# Reading a nanobody interface with YdgT

The target is YdgT, a transcription modulator from Pantoea. The site is largely helical, mixing aromatic and aliphatic side chains with charged ones, and the binder is a nanobody (VHH).

Target sequence: MTAHDYLLKFRKVNNSDSLEKLFDHLNYSLTNDIEIINMYRAADHRRAELVSGGRLYDLGCVPKTVWRYVV

Starting nanobody: QVQLVESGGGVVQPGRSLRLSCAASGFTGHIYFMGWYRQAPGKQRELVASIYVPRDTINYADSVKGRFTISRDNSKNTMYLQMNSLKPEDTAVYYCATIQRPRDGDPFTPHWGQGTQVTVSS

In silico complex, binder last:
Amino acid sequence: MTAHDYLLKFRKVNNSDSLEKLFDHLNYSLTNDIEIINMYRAADHRRAELVSGGRLYDLGCVPKTVWRYVV
Amino acid sequence: QVQLVESGGGVVQPGRSLRLSCAASGFTGHIYFMGWYRQAPGKQRELVASIYVPRDTINYADSVKGRFTISRDNSKNTMYLQMNSLKPEDTAVYYCATIQRPRDGDPFTPHWGQGTQVTVSS
Repeated sequence: MTAHDYLLKFRKVNNSDSLEKLFDHLNYSLTNDIEIINMYRAADHRRAELVSGGRLYDLGCVPKTVWRYVV
Repeated sequence: QVQLVESGGGVVQPGRSLRLSCAASGFTGHIYFMGWYRQAPGKQRELVASIYVPRDTINYADSVKGRFTISRDNSKNTMYLQMNSLKPEDTAVYYCATIQRPRDGDPFTPHWGQGTQVTVSS
């Protein structure tokens, strides 16, 4: 799956608690390095969207000022 | 620029222990993921143990649970793998890997070490 495919999965949840539960499930189950990297990119992107009040961004388009609020 | 240096591999008898170290330097951001992978001849590379650094979430492959322990030194960007009760099927080249967290949302950058050989045989 691509980073975009994982992002679509993460966009089905709308709060940090649900996002982190889905992330932890995938992080436990994935063993392929390319899949893990794609999933991590997508999760981080979704964290940025949620700290922006749920605003959606295309991959690679999250504003620099948003990233300082993602932990 | 990111450099990962593994150490601690060797040849040991079954039932013995080894401790692998991975020293990381040259970062452009914070370490987000630290992990150990291994590859035996003719097999795909597999995840052995990992740390998701922001929350210290640790994961192990089922085949090593209870025998291997991953840890890190927060002050030195150094990761360790304590391997106890080693078995012949643990024989592989062990790679450390990291993923940096970009400050401005750039794509993640994975980095791999050169690998260290672990051989478990009589």

Numbering runs sequentially along each chain, without an antibody scheme. All structures and outcomes here are computed rather than measured, so every effect on binding is a prediction.

At the start, the binder's F33 (CDR1), Y52 (CDR2) and F108 (CDR3) surround target Y40. Binder R55 forms salt bridges with target E20 and D24, and binder R101 with target D44. Each trial modifies the baseline, meaning the best design so far, and is compared with it.

## Trial 1: Y52M and F108L

Problem: What happens when aromatic residues in CDR2 and CDR3 become methionine and leucine?

Solution: The variant is expected to be a weaker binder. In the baseline, Y52 rests on target F23 and Y40 and hydrogen-bonds to target R47, while F108 covers target Y40, R41 and D44. The variant cannot be placed reliably, so a cost from losing the rings is only an inference.

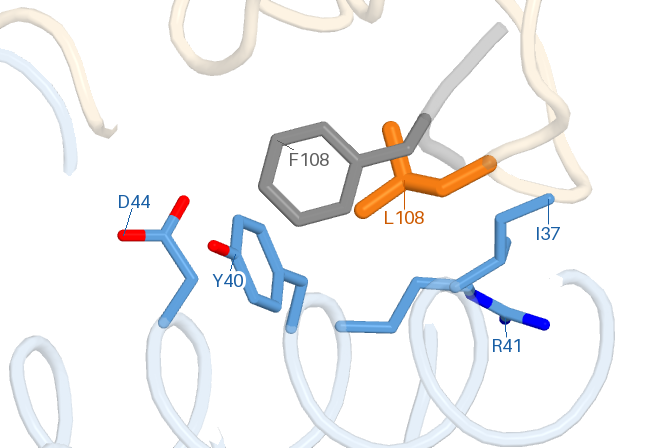
F108L laid onto the earlier pose near target I37, Y40, R41 and D44, with the old side chain gray, the new one orange and target residues blue. Only one of the repeated predictions is pictured each time, with dashes for its possible hydrogen bonds; only those that persist from model to model count as bonds in the text.

## Trial 2: G105S and P110M

Problem: How does CDR3 fare with serine for glycine and methionine for proline?

Solution: This design is expected to be a much stronger binder and becomes the baseline. Binder P110 lay against target I37, and the longer M110 reaches target D33 too. G105 grazed target W67, whereas S105 has no lasting contact. Binder I99 also gains packing on target Y40. Broader packing may explain the gain, though neither change is tested alone.

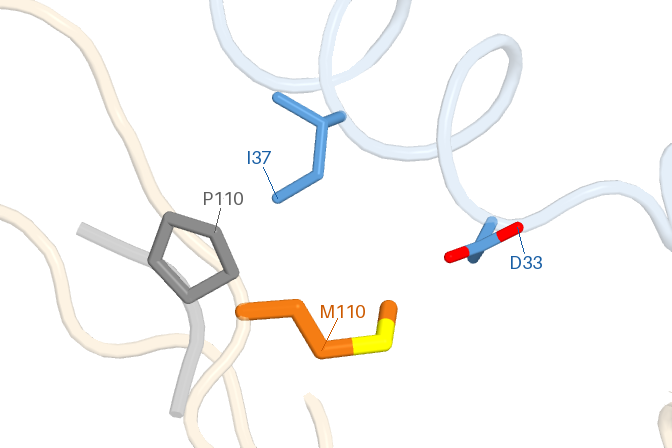
P110M beside target D33 and I37.

## Trial 3: I99L, R101N and P107E

Problem: What if CDR3 takes leucine at 99, asparagine at 101 and glutamate at 107?

Solution: A weaker binder is expected. R101 paired with target D44 and hydrogen-bonded to the target V70 backbone, but the short, neutral N101 holds neither. L99 keeps target I37 and loses Y40, position 107 has no steady contact either way, and the pose shifts. The lost arginine is a plausible contributor.

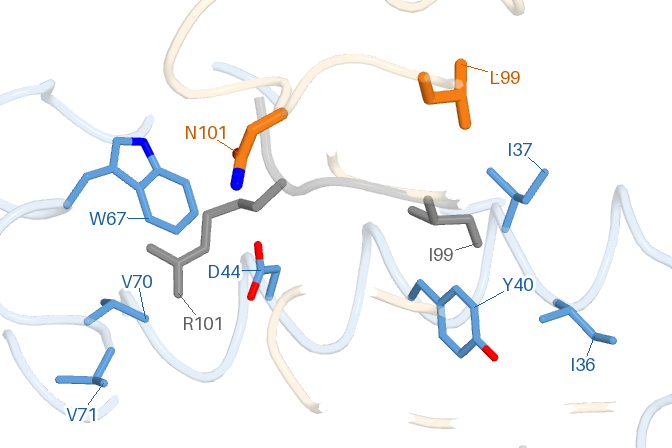
R101N and I99L, with target I37, Y40, D44 and V70.

## Trial 4: Y32W and R55Q

Problem: What follows from a larger ring in CDR1 and a neutral amide in CDR2?

Solution: The variant is expected to bind about as well, and the baseline stays. W32 lacks the tyrosine's hydrogen bond to target D44 and only brushes target F23 and Y40. Q55 gives up the salt bridges to target E20 and D24. Those bonds may be dispensable, or new contacts, such as binder I99 on target I36, may compensate.

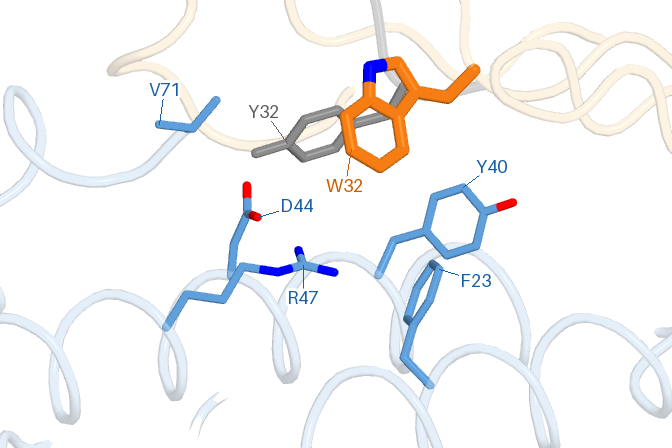
Y32W among target F23, Y40 and D44.

## Trial 5: Y52M, N59L and M110R

Problem: Suppose CDR2 takes methionine and leucine while CDR3 takes arginine. How does the design compare?

Solution: It is expected to be a much weaker binder. The changes touch three baseline contacts: Y52 on target F23 and Y40, N59 on target Y28, and M110 on target D33 and I37. With no dependable model of the new complex, the cause remains open.

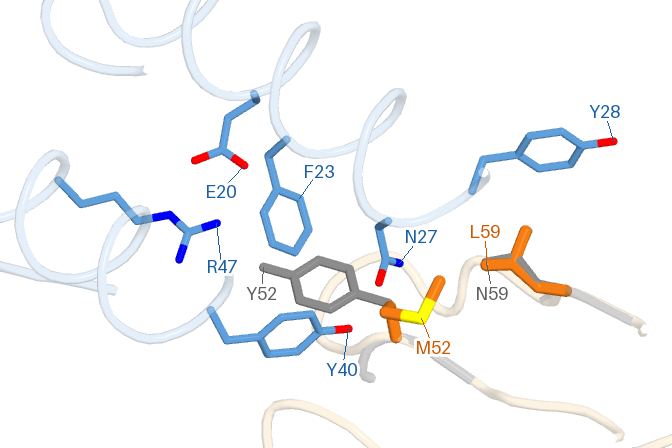
Y52M and N59L laid onto the earlier pose, near target F23, Y28, Y40 and R47.

## Trial 6: Y52S and R101L

Problem: What is the effect of serine at CDR2 position 52 and leucine at CDR3 position 101?

Solution: The pair is expected to make a much weaker binder. No trustworthy pose emerges, but chemistry suggests why: serine cannot cover target F23 and Y40 as tyrosine did, and leucine cannot form arginine's salt bridge with target D44.

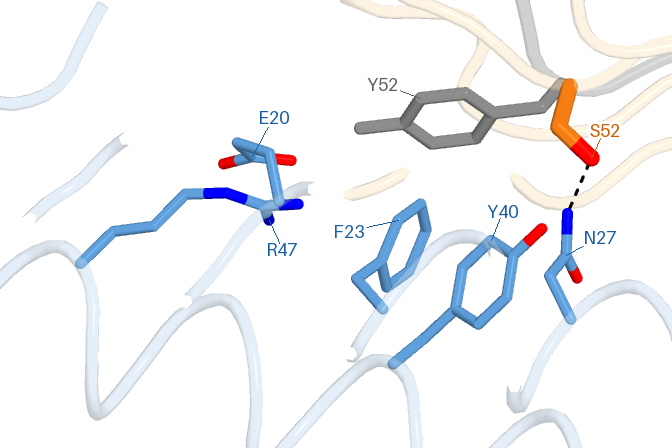
Y52S, with target F23, Y40 and R47.

## Trial 7: Y52R, R101W and D106Q

Problem: What happens when CDR2 gains a charged residue and CDR3 exchanges two for neutral ones?

Solution: A much weaker binder is expected, with an uncertain placement. Neutral W101 and Q106 cannot keep the baseline's salt bridges to target D44 and R41, respectively. R52 might also bring positive charge near target R47, where tyrosine offered a hydrogen bond.

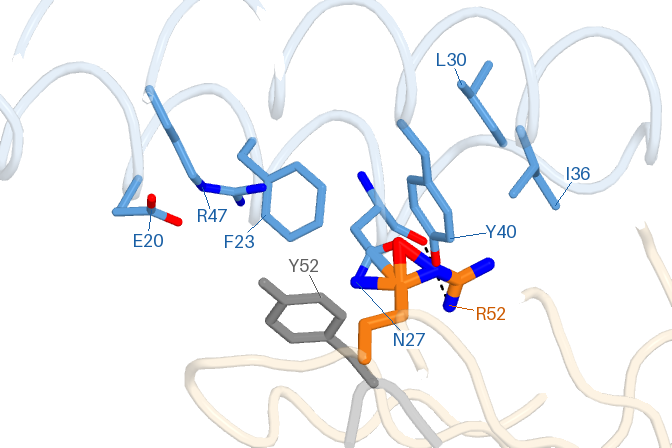
Y52R near target E20, F23, Y40 and R47.

## Trial 8: F33L and Y52F

Problem: How does the design respond to leucine in CDR1 and removal of a hydroxyl in CDR2?

Solution: The result is expected to be a weaker binder. F52 still sits on target F23 and Y40 but cannot hydrogen-bond to target R47. L33 retains target Y40 and lets go of I36. Either change could be responsible, and new hydrogen bonds from the framework to target T31 and Y28 apparently do not offset the cost.

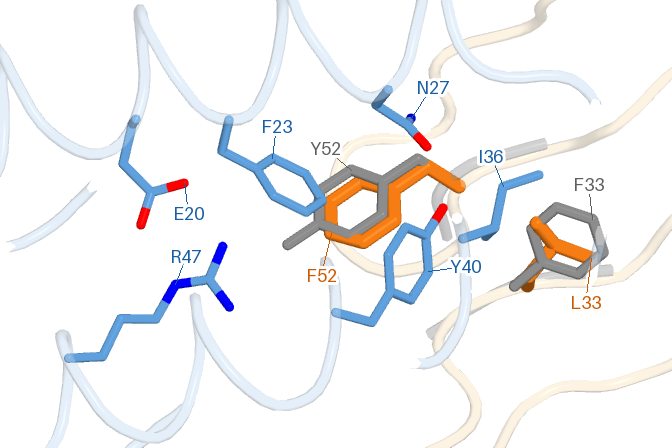
Y52F and F33L beside target F23, I36, Y40 and R47.

## Trial 9: F33V and N59E

Problem: What do valine in CDR1 and glutamate in CDR2 do together?

Solution: They are expected to give a much weaker binder. F33 lay on target I36 and Y40, and N59 on target Y28. Valine may leave a gap, and glutamate may be poorly accommodated beside that target tyrosine, but there is no reliable pose to check either idea.

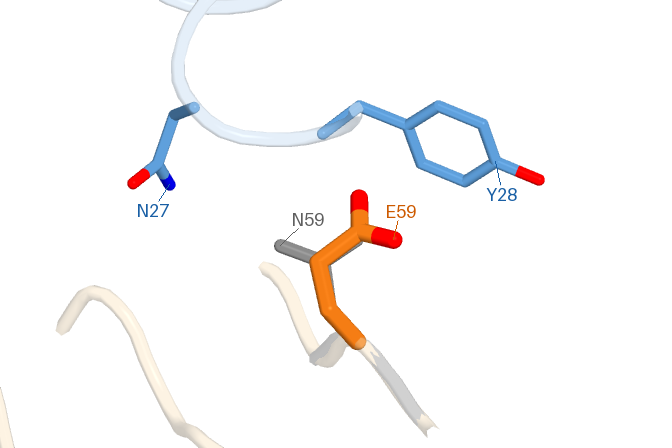
N59E laid onto the earlier pose, next to target N27 and Y28.

## Trial 10: Y32N and R101M

Problem: What if two binder residues facing target D44 become asparagine and methionine?

Solution: This variant is expected to be a much weaker binder. N32 in CDR1 still touches target Y40, and M101 in CDR3 still touches target D44, but the hydrogen bond and salt bridge to that aspartate are gone. Nonpolar contact seems a poor substitute for polar partners at a carboxylate.

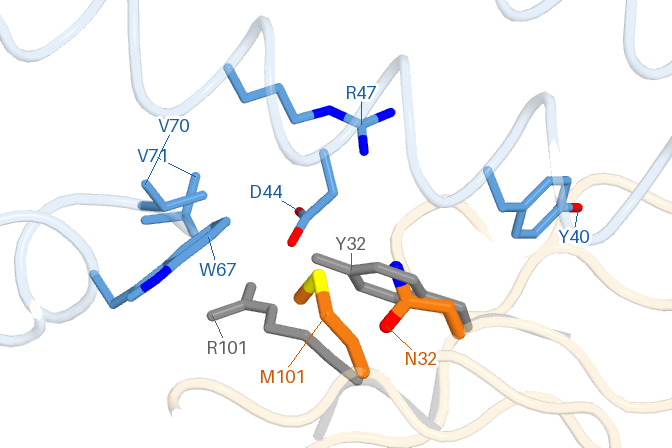
R101M and Y32N, with target Y40, D44 and V70.

## Trial 11: R55Q and R101F

Problem: What comes of replacing a CDR2 arginine with glutamine and a CDR3 arginine with phenylalanine?

Solution: The design is expected to be a much weaker binder. The salt bridges to target E20, D24 and D44 disappear and the nanobody shifts. Q55 now lies against target R47, F101 finds no stable partner, and binder Y32 leaves target Y40 and D44. Since R55Q was tolerated in trial 4, R101F is the likelier cause.

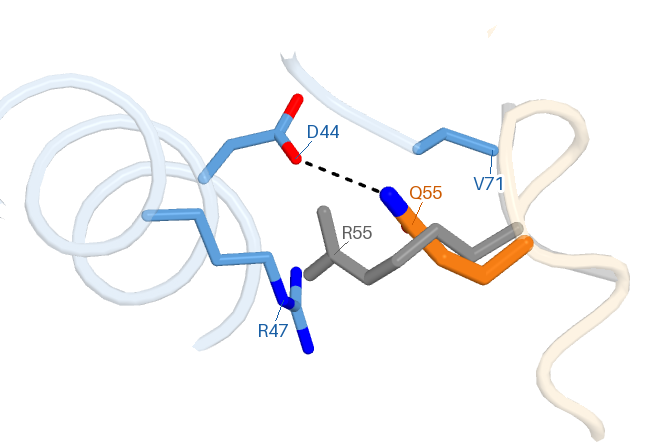
R55Q with the old binder laid onto the new pose, near target D44, R47 and V71.

## Trial 12: F33W and R55N

Problem: How do tryptophan in CDR1 and asparagine in CDR2 compare with the baseline?

Solution: A comparable binder is expected, so neither change is kept. W33 holds target Y40 but not I36, and N55 loses the salt bridges to target E20 and D24. Binder Y32 also disengages from target Y40 and D44. New hydrogen bonds from framework Y37 to the target backbone at T31 and D33 may balance these losses.

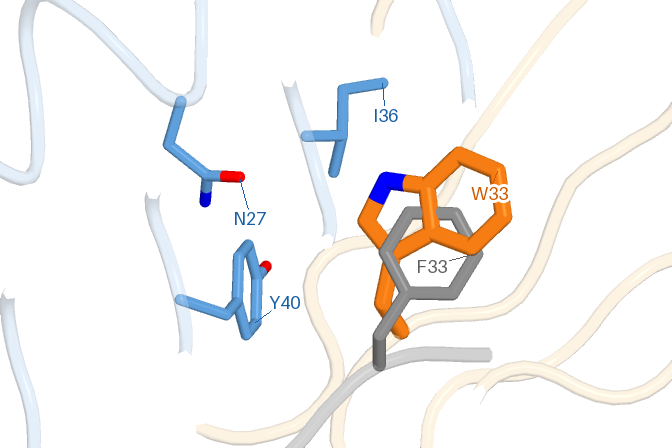
F33W beside target N27, I36 and Y40.

## Trial 13: Y52V, R101W and F108K

Problem: What results from valine in CDR2 with tryptophan and lysine in CDR3?

Solution: The combination is expected to be a much weaker binder. It removes two rings from target Y40 and the charge paired with target D44. K108 might also be repelled by target R41, although the complex is too uncertain to show this.

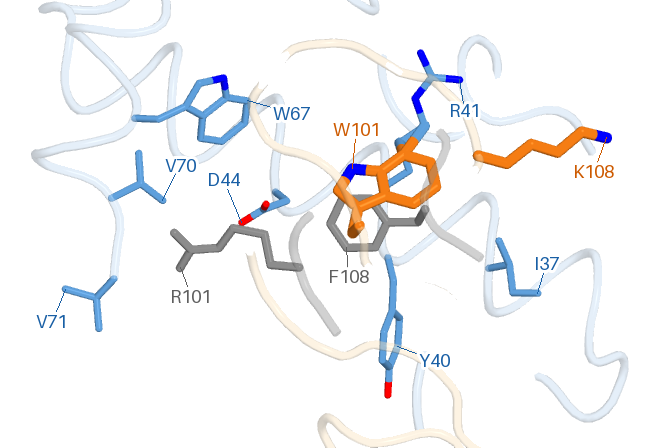
R101W and F108K among target Y40, R41, D44 and V70.

## Trial 14: R55N, R101Q and F108S

Problem: What if one CDR2 position and two in CDR3 take neutral, polar side chains?

Solution: The expectation is a much weaker binder. In a shifted pose, hydrogen bonds replace salt bridges: N55 reaches target E20, and Q101 reaches target D44 and the R41 backbone. S108 merely skims target R41, where phenylalanine covered target Y40, R41 and D44. The new bonds apparently cannot replace the lost charge and packing.

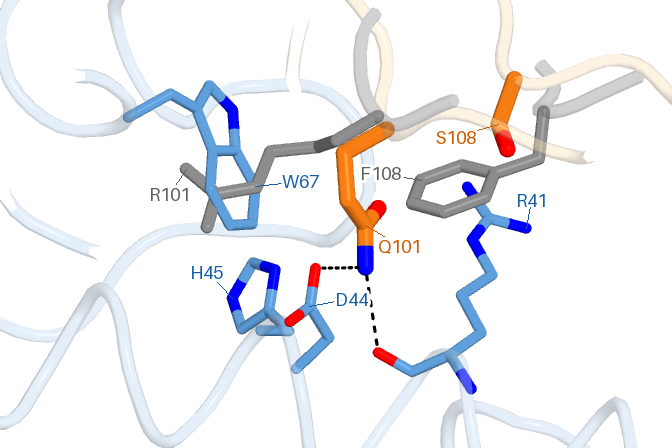
R101Q and F108S with the old binder laid onto the new pose, near target R41, D44 and W67.

## Trial 15: Y52I, D106N and F108I

Problem: How does the design fare with isoleucines in CDR2 and CDR3, plus asparagine for a CDR3 aspartate?

Solution: It is expected to be a weaker binder. I52 touches target N27 in place of F23, Y40 and R47, and N106 loses the salt bridge to target R41. I108 remains engaged with target I37, Y40 and D44, and its backbone bonds to target R41, so the other two changes may matter more.

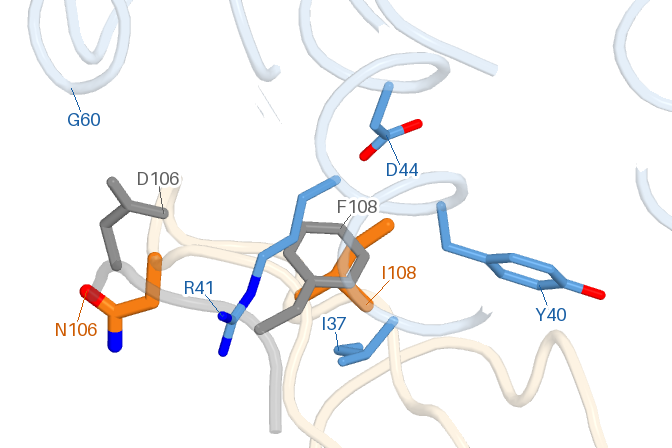
F108I and D106N, with target I37, Y40, R41 and D44.

## Trial 16: I31V, R103Y and P107E

Problem: What happens with valine in CDR1 and tyrosine and glutamate in CDR3?

Solution: This design is expected to be a much stronger binder, and all three changes enter the baseline. None of the old residues had a steady contact. V31 and E107 have none either, and Y103 only grazes target W67 and R68, so direct contacts do not explain the gain.

Elsewhere, binder H30 and Y32 gain packing on target V71, and binder Y37 bonds to the target T31 backbone. The loops may settle differently, or a less positive CDR3 may suit target R41, K64 and R68. No single change can be credited.

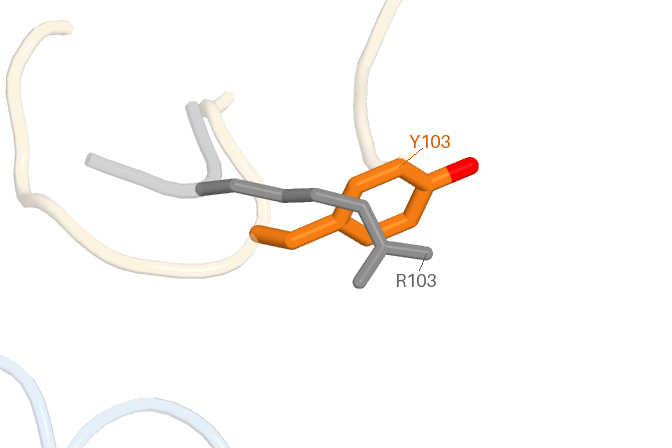
R103Y, with no target residue close enough to be drawn.

## Trial 17: H30Y, Y32H and R101K

Problem: What if histidine and tyrosine trade places in CDR1 while lysine replaces arginine in CDR3?

Solution: A much weaker binder is expected. Y30 keeps the contact with target V71, but H32 retains only target Y40, losing D44 and V71. K101 preserves the salt bridge to target D44 yet lacks arginine's hydrogen bonds to the target backbone at W67 and V70. Charge alone may be insufficient at 101, though the CDR1 changes could also account for the loss.

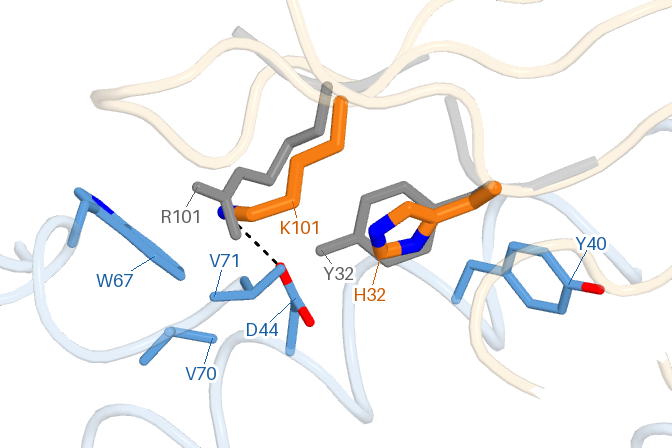
R101K and Y32H among target Y40, D44, W67, V70 and V71.

## The overall best design

The design from trial 16 carries I31V, R103Y, G105S, P107E and P110M. It has a confidently modelled interface and is expected to be a much stronger binder than the starting nanobody.

Final sequence: QVQLVESGGGVVQPGRSLRLSCAASGFTGHVYFMGWYRQAPGKQRELVASIYVPRDTINYADSVKGRFTISRDNSKNTMYLQMNSLKPEDTAVYYCATIQRPYDSDEFTMHWGQGTQVTVSS

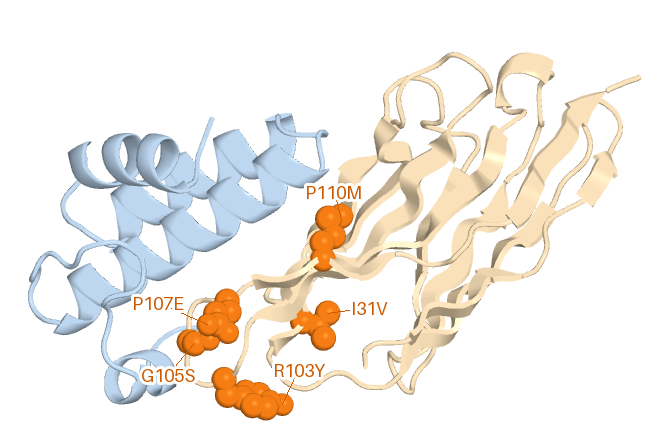
The whole final complex, with the target pale blue, the binder pale orange and side chains that differ from the start as orange spheres.

## What YdgT wants from a binder

The predictions favor aromatic side chains around target Y40, supplied by binder positions 32, 33, 52 and 108, with aliphatic I99 alongside. They also favor arginine at binder 101, whose guanidinium can pair with target D44 while bonding to nearby backbone. Every variant altering 52, 101 or 108 is predicted to bind more weakly, although each includes other changes.

The favored design adds M110 against target D33 and has a less positive CDR3. Both gains come from grouped changes that leave the central residues intact. Binder R55 appears replaceable, at least alongside tryptophan at 32 or 33.

The predictions argue against shrinking the aromatic cluster, replacing binder Y52 or R101 even with a close chemical relative, and leaving target D44 without a positively charged partner.